Researcher: The target is a DUF861 domain-containing protein from Actinomycetota: MPLTVAGITVTDPLGISLEVIGPKPNTLAGAPVESAHEIYAEGRLAIGVWEVTPGSFTTVKNGVSELMHFIAGSGTIVGNDGTTTLIAPGVVLITPDGWSGTWHVSETVRKVYAIVATG

The starting binder is a nanobody: QVQLVESGGGLVQAGGSLRLSCAASGATLSNFIMTWFRQAPGKEREFVAAVRWSSGSTTYLPSVKGRFTISRDNAKNTVYLQMSSLKPEDTAVYYCGGRDTASLLALIKSVYWGQGTQVTVSS

This is the structural model for those sequences.
Amino acid sequence: MPLTVAGITVTDPLGISLEVIGPKPNTLAGAPVESAHEIYAEGRLAIGVWEVTPGSFTTVKNGVSELMHFIAGSGTIVGNDGTTTLIAPGVVLITPDGWSGTWHVSETVRKVYAIVATG
Amino acid sequence: QVQLVESGGGLVQAGGSLRLSCAASGATLSNFIMTWFRQAPGKEREFVAAVRWSSGSTTYLPSVKGRFTISRDNAKNTVYLQMSSLKPEDTAVYYCGGRDTASLLALIKSVYWGQGTQVTVSS
Repeated sequence: MPLTVAGITVTDPLGISLEVIGPKPNTLAGAPVESAHEIYAEGRLAIGVWEVTPGSFTTVKNGVSELMHFIAGSGTIVGNDGTTTLIAPGVVLITPDGWSGTWHVSETVRKVYAIVATG
Repeated sequence: QVQLVESGGGLVQAGGSLRLSCAASGATLSNFIMTWFRQAPGKEREFVAAVRWSSGSTTYLPSVKGRFTISRDNAKNTVYLQMSSLKPEDTAVYYCGGRDTASLLALIKSVYWGQGTQVTVSS
């Protein structure tokens, strides 16, 4: 009987099919719609691939922190702390619990994400 | 468990009107965003309209704004899509969706879909 668990490999995160979730809750402009494919979810950790279509919206991290690895698309993220992140393939953004800001999506953004509940 | 049941689809002439209904059961909708999506043959599912249950705030696909109205009835736990000035390009299966926005980690499992109702607009 093995004493280990299987690893999970996703070889084509750019091409994986996503399930529609719906419009972003706090939309400022356009009609951005988010979709995702959950890869792993255990305990306080959720990992997957996510997309959002063009538009602008606000977000708040309350009770979670998130690591985002952008793999497609373009736009900007403006933190309420005054910092700006340019969305582009290869960029990593970490939004700790308590972070808030605004996204402006120009071309559909795809990311690999990890979310950890911090409560 | 949450169940969404659509009704009101059918065949209608261009320029006509239809009202779709989506009855929800199995949950309190207070944290939900309720939506209509549509899918024509060979096309991807397309967002049409949404209403945030708590505030009544709405969002529309630009091509339907002014022609379609989404609304909700709190007492009946029901969402409506009033469609007017219908065009042949509105022909699709219309799906009611609901997203429980209270769940931060269970994105996909927080989304519920109805079975769909066919709308056909003849020219």

Where does it sit?

Modeller: Its framework, CDR1 and CDR2 lie against the target's Val20 to Pro25 stretch and nearby Ala31 and Val33. CDR3 surrounds target Ile21 and reaches across to target Ala46 and Ile115. All structures and outcomes here come from computing and comparing interfaces, not from measurement. Numbering is sequential along each chain rather than by antibody convention, and residues are the binder's unless I assign them to the target.

Researcher: Are I33H, T59F and I108R together likely to reinforce the interaction?

Modeller: No, they likely undermine it severely. Originally, Ile33 rests on target Pro25, Thr59 grazes target Gly30 and Ala31, and Ile108 lies against target Glu19, Ile21 and Ala36. The variant cannot be placed reliably, and no single substitution can be blamed. The starting design remains the template, the best so far, on which each trial builds.

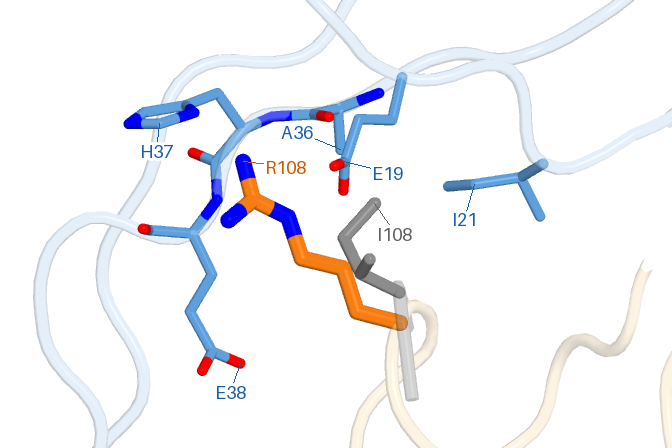
I108R laid onto the earlier pose, with the old side chain gray, the new one orange, and target Glu19, Ile21, Ala36, His37 and Glu38 blue. The close-ups each come from a single predicted structure, whose polar contacts are dashed; only those that persist from model to model count as bonds in the text.

Researcher: Are A102N, A106G and V111L expected to enhance or reduce affinity?

Modeller: They are expected to reduce it sharply. In the template's CDR3, Ala102 has no lasting contact, Ala106 brushes target Glu38, and Val111 leans on target Ile21. The variant has no dependable pose, so the cause stays unresolved.

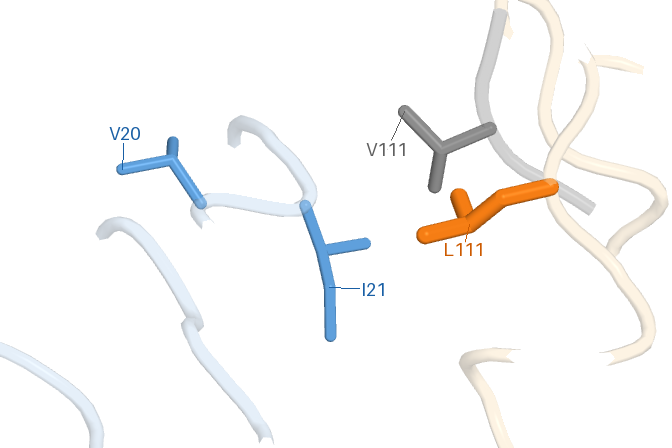
V111L beside target Val20 and Ile21.

Researcher: Is the A106R variant going to bind worse?

Modeller: No, it is predicted to bind better. Alanine hardly reaches target Glu38, whereas arginine forms a salt bridge with it and lies against both it and target Ala41. A long, positive side chain appears to suit this acidic spot. A106R joins the template.

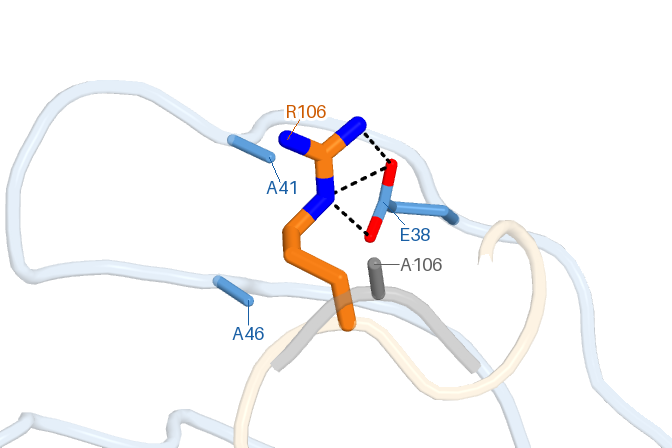
A106R with target Glu38, Ala41 and Ala46.

Researcher: Is L107N likely to reinforce the interaction?

Modeller: No, it likely undermines it badly. Leu107 covers target Ile21, and with asparagine no convincing pose emerges. A polar amide is presumably a poor partner for that hydrophobic side chain.

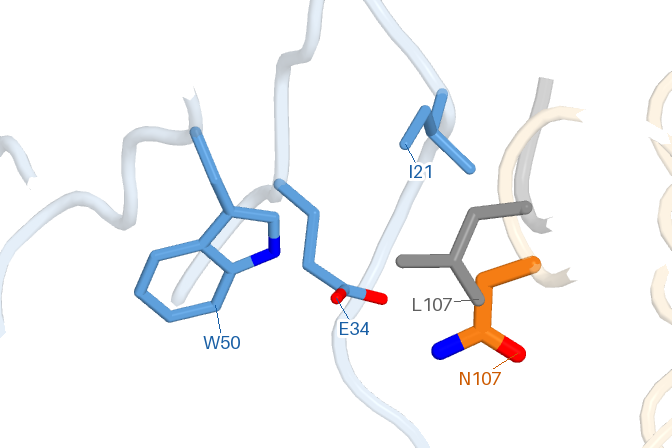
L107N near target Ile21, Glu34 and Trp50.

Researcher: Should we expect R52W with I108L to raise or lower affinity?

Modeller: The predicted rise is large. In CDR2, Trp52 keeps arginine's hydrogen bond to the target's Pro25 backbone, gives up one to target Asn26, and packs against target Pro23 and Pro25. Aromatic rings often pair well with prolines. Leu108 retains isoleucine's contacts with target Ile21 and Ala36 and adds target Glu19 and His37. Arg99 also gains a hydrogen bond to the target's Pro23 backbone. The credit cannot be divided, and both substitutions enter the template.

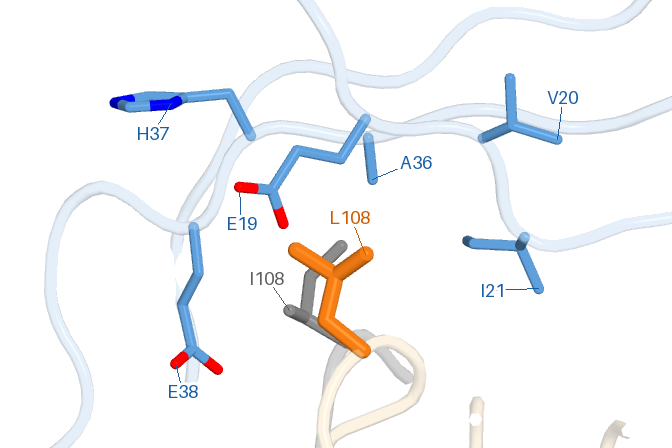
I108L among target Glu19, Ile21, Ala36 and His37.

Researcher: Will the variant with L105Q and L108F bind worse?

Modeller: Yes, far worse in the prediction. Leu105 sits on target Ala46 and Ile115, while glutamine finds no stable contact. Phe108 keeps leucine's partners except target His37. Losing hydrophobic packing at 105 is a plausible cause, though the bulkier ring at 108 may contribute.

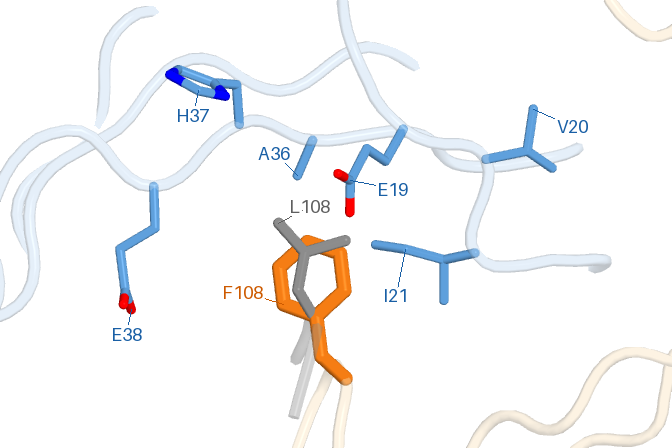
L108F among target Glu19, Ile21, Ala36 and His37.

Researcher: Are T59I, L105Y and L108N likely to strengthen the interaction?

Modeller: Yes, they likely strengthen it. Ile59 replaces threonine's glancing touch with packing against target Pro23 and Ala31. Tyr105 keeps target Ala46 and Ile115 and extends to target Val64 and Ala117. Asn108 trades most of leucine's packing for hydrogen bonds to target Glu19 and the backbone of target Ala36 and Glu38. All three carry forward, though this trial cannot separate their effects.

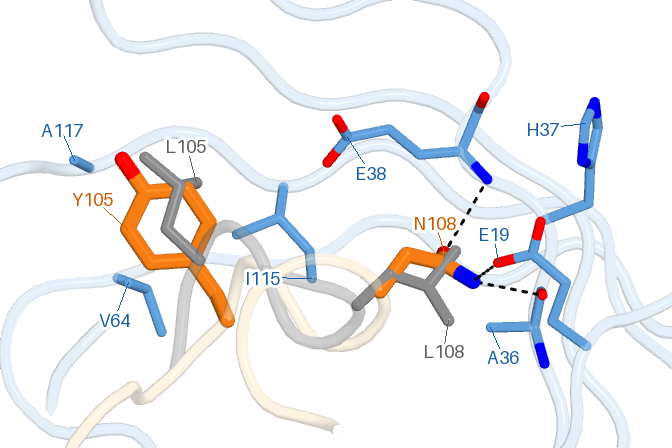
L108N and L105Y with target Glu19, Ala36, Glu38, Val64, Ile115 and Ala117.

Researcher: Are R99L and R106G expected to be affinity-enhancing or affinity-reducing?

Modeller: They are expected to be strongly reducing. Leu99 still meets target Ile21 but loses arginine's salt bridge to target Glu34, hydrogen bond to the target's Pro23 backbone and contact with target Pro25. Gly106 lets go of target Glu38, and the binder shifts. A new salt bridge from Lys109 to target Glu34 apparently cannot compensate.

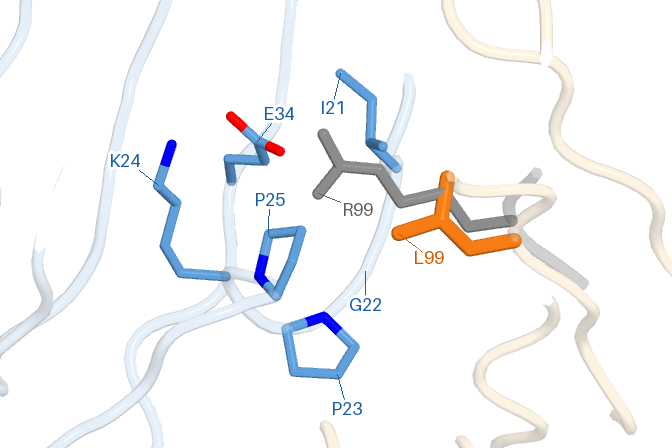
R99L beside target Ile21 through Pro25 and Glu34.

Researcher: Is the A102P variant going to bind worse?

Modeller: Yes, modelled binding is worse. Neither alanine nor proline holds a target contact here, but Asn108 loses its hydrogen bond to the target's Glu38 backbone. Proline's rigidity may alter the shape of CDR3.

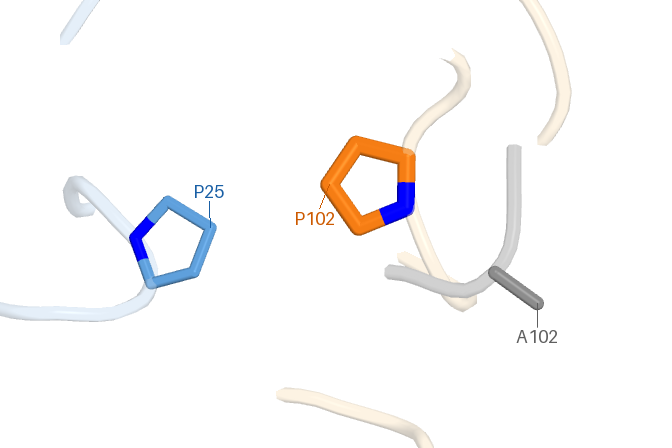
A102P near target Pro25, with the old binder laid onto the new pose.

Researcher: Is R106W likely to reinforce the interaction?

Modeller: No, it likely weakens it greatly. The salt bridge to target Glu38 disappears, and tryptophan only skims the surface. Tyr105 also loses target Ala46 and Ala117, and Asn108 its bond to target Glu19. Bulk seems no substitute for arginine's charge and flexibility.

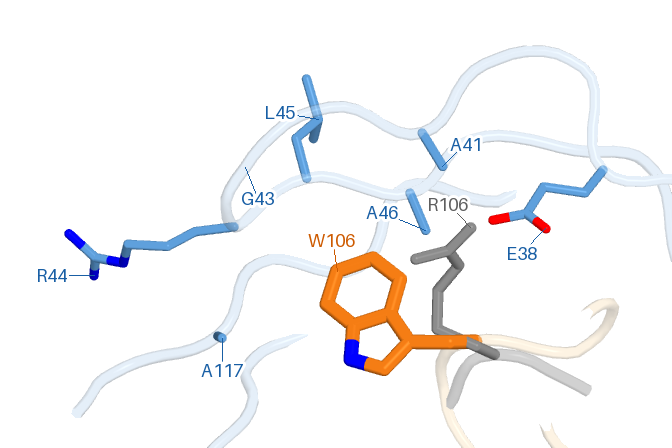
R106W near target Glu38, Gly43, Arg44, Ala46 and Ala117.

Researcher: Should R99I with S110V enhance or reduce affinity?

Modeller: A steep reduction is expected. Isoleucine cannot reproduce Arg99's polar bonds to target Glu34 and Pro23, while Ser110 has only a faint contact with target Ile21 to lose. No trustworthy pose results, and either substitution could be responsible.

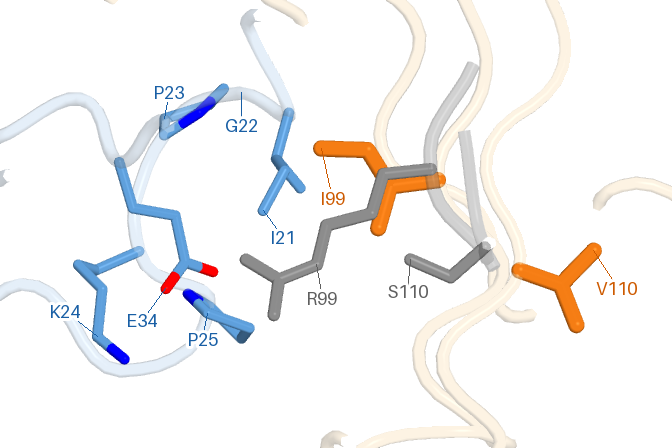
R99I and S110V with target Ile21 through Pro25 and Glu34.

Researcher: Will the N108D variant bind worse?

Modeller: Yes, it is predicted to bind much worse. Aspartate keeps none of asparagine's contacts, and neighbouring Tyr105 and Arg106 lose some packing. Though similar in size, it lacks the amide's hydrogen bond donor, and its charge is probably repelled by target Glu19 and Glu38.

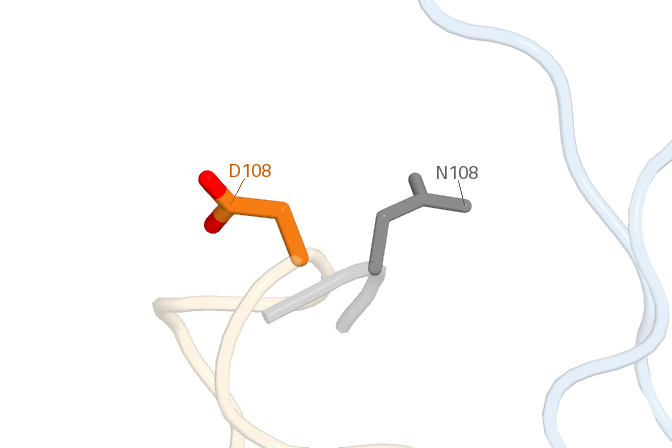
N108D, with the old binder laid onto the new pose and no target residue close enough to draw.

Researcher: Is the interaction likely to be reinforced by S110Y?

Modeller: No, it is likely undermined, and heavily. Serine grazes target Ile21, tyrosine finds no steady partner, and Asn108 loses its bond to the target's Glu38 backbone. These small changes do not explain so large a drop.

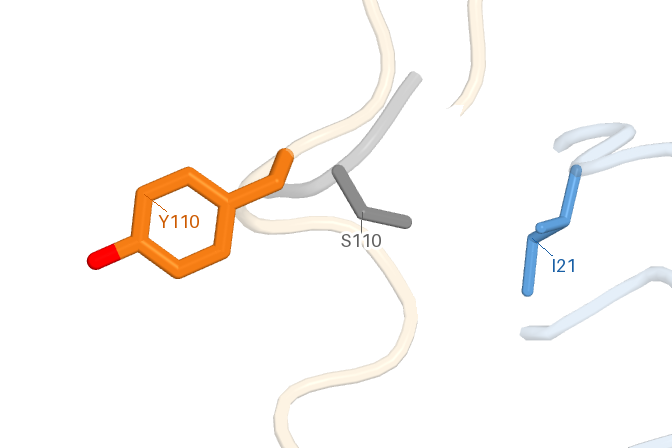
S110Y beside target Ile21.

Researcher: Is Y105L expected to enhance or reduce affinity?

Modeller: It is expected to do neither. Leucine keeps target Ala46 and Ile115, exchanging the target's Val64 and Ala117 for its Arg44. Either side chain seems to cover this largely hydrophobic patch adequately. The template keeps tyrosine.

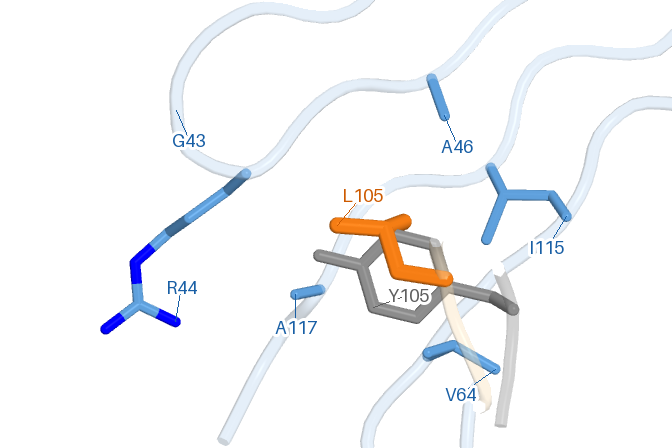
Y105L with target Arg44, Ala46, Val64, Ile115 and Ala117.

Researcher: Is the variant with I59T and N108L going to bind worse?

Modeller: Yes, computed binding is worse. Thr59 gives up the packing against target Pro23 and Ala31, and Leu108 offers nonpolar contact in place of asparagine's hydrogen bonds. Since reverting 105 changes little, the earlier joint gain probably comes from Ile59, Asn108 or both.

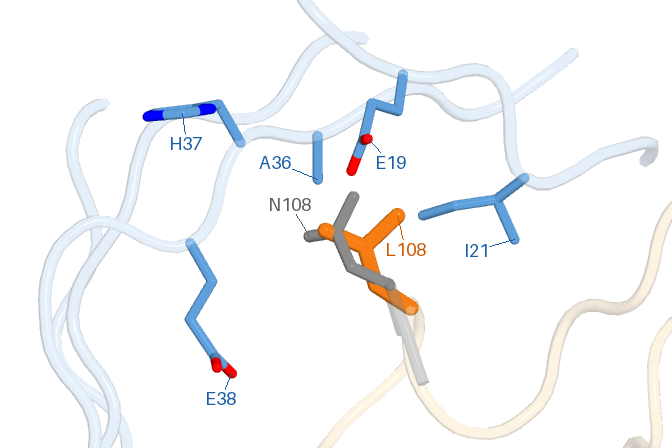
N108L among target Glu19, Ile21, Ala36, His37 and Glu38.

Researcher: Are I33D, L104V and V111I likely to reinforce the interaction?

Modeller: No, they likely weaken it drastically. In the template, Ile33 lies on target Pro23 and Pro25, Leu104 just reaches target Asn62, and Val111 meets target Ile21. A charge against the prolines could be costly, but with combined substitutions and no reliable pose, that remains a guess.

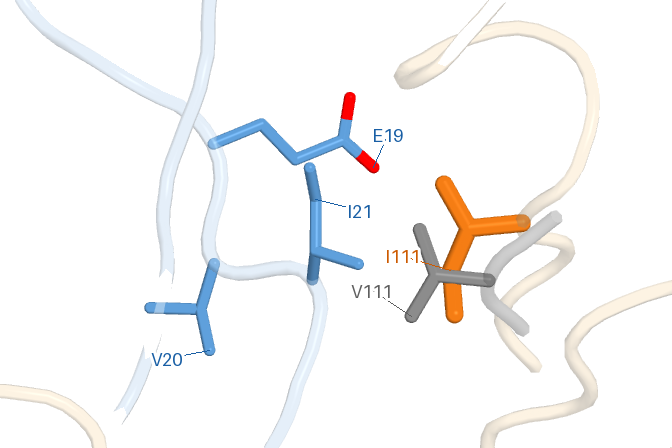
V111I beside target Glu19, Val20 and Ile21.

Researcher: Is N108R expected to raise or lower affinity?

Modeller: It is expected to lower it. Arginine forms a salt bridge with target Glu38 but forfeits asparagine's hydrogen bonds, and Tyr105 loses target Ala46 and Ala117. The penalty is milder than with aspartate, suggesting that this acidic site tolerates positive charge better but prefers the compact amide.

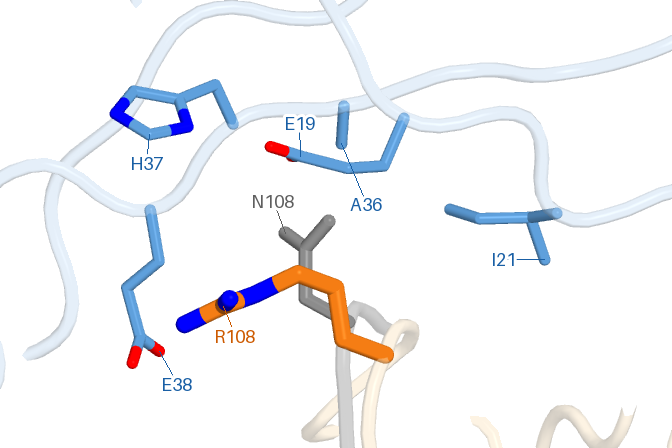
N108R among target Glu19, Ile21, Ala36, His37 and Glu38.

Researcher: Which design is best overall?

Modeller: The template carrying R52W, T59I, L105Y, A106R and I108N, which has a confidently modelled interface and is predicted to bind far better than the start: QVQLVESGGGLVQAGGSLRLSCAASGATLSNFIMTWFRQAPGKEREFVAAVWWSSGSTIYLPSVKGRFTISRDNAKNTVYLQMSSLKPEDTAVYYCGGRDTASLYRLNKSVYWGQGTQVTVSS

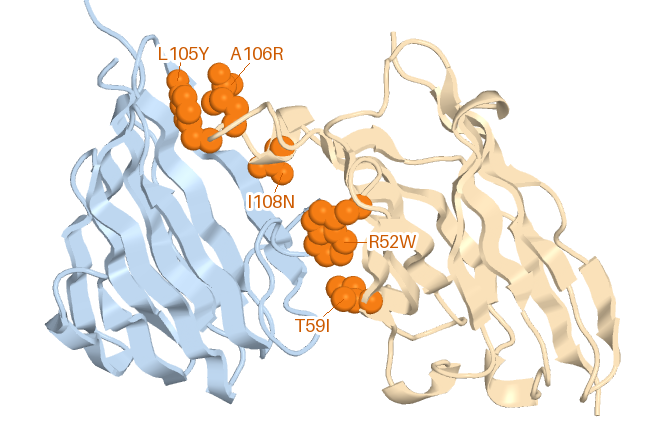
The final complex, with the target pale blue, the binder pale orange and side chains that differ from the start as orange spheres.

Researcher: What does this target want from a binder?

Modeller: The predictions favor hydrophobic cover for target Ile21, Pro23 and Pro25. Leu107 and Val111 serve the isoleucine, while Ile33, Trp52 and Ile59 gather around the prolines. Framework Phe37, Phe47 and Trp113 add aromatic packing, although no trial tests them. At 105, either tyrosine or leucine suits the patch around target Ala46 and Ile115.

For the acidic residues, they favor Arg106 opposite target Glu38 and a small neutral hydrogen bond donor, Asn108, between target Glu19 and the nearby target backbone. Arg99 opposite target Glu34 also looks valuable, though it is never changed alone.

They disfavor a polar amide at 107, charge at 108 (especially negative), and tryptophan at 106. Proline at 102 and tyrosine at 110 are also best avoided: a CDR3 position with little target contact is not necessarily free to change.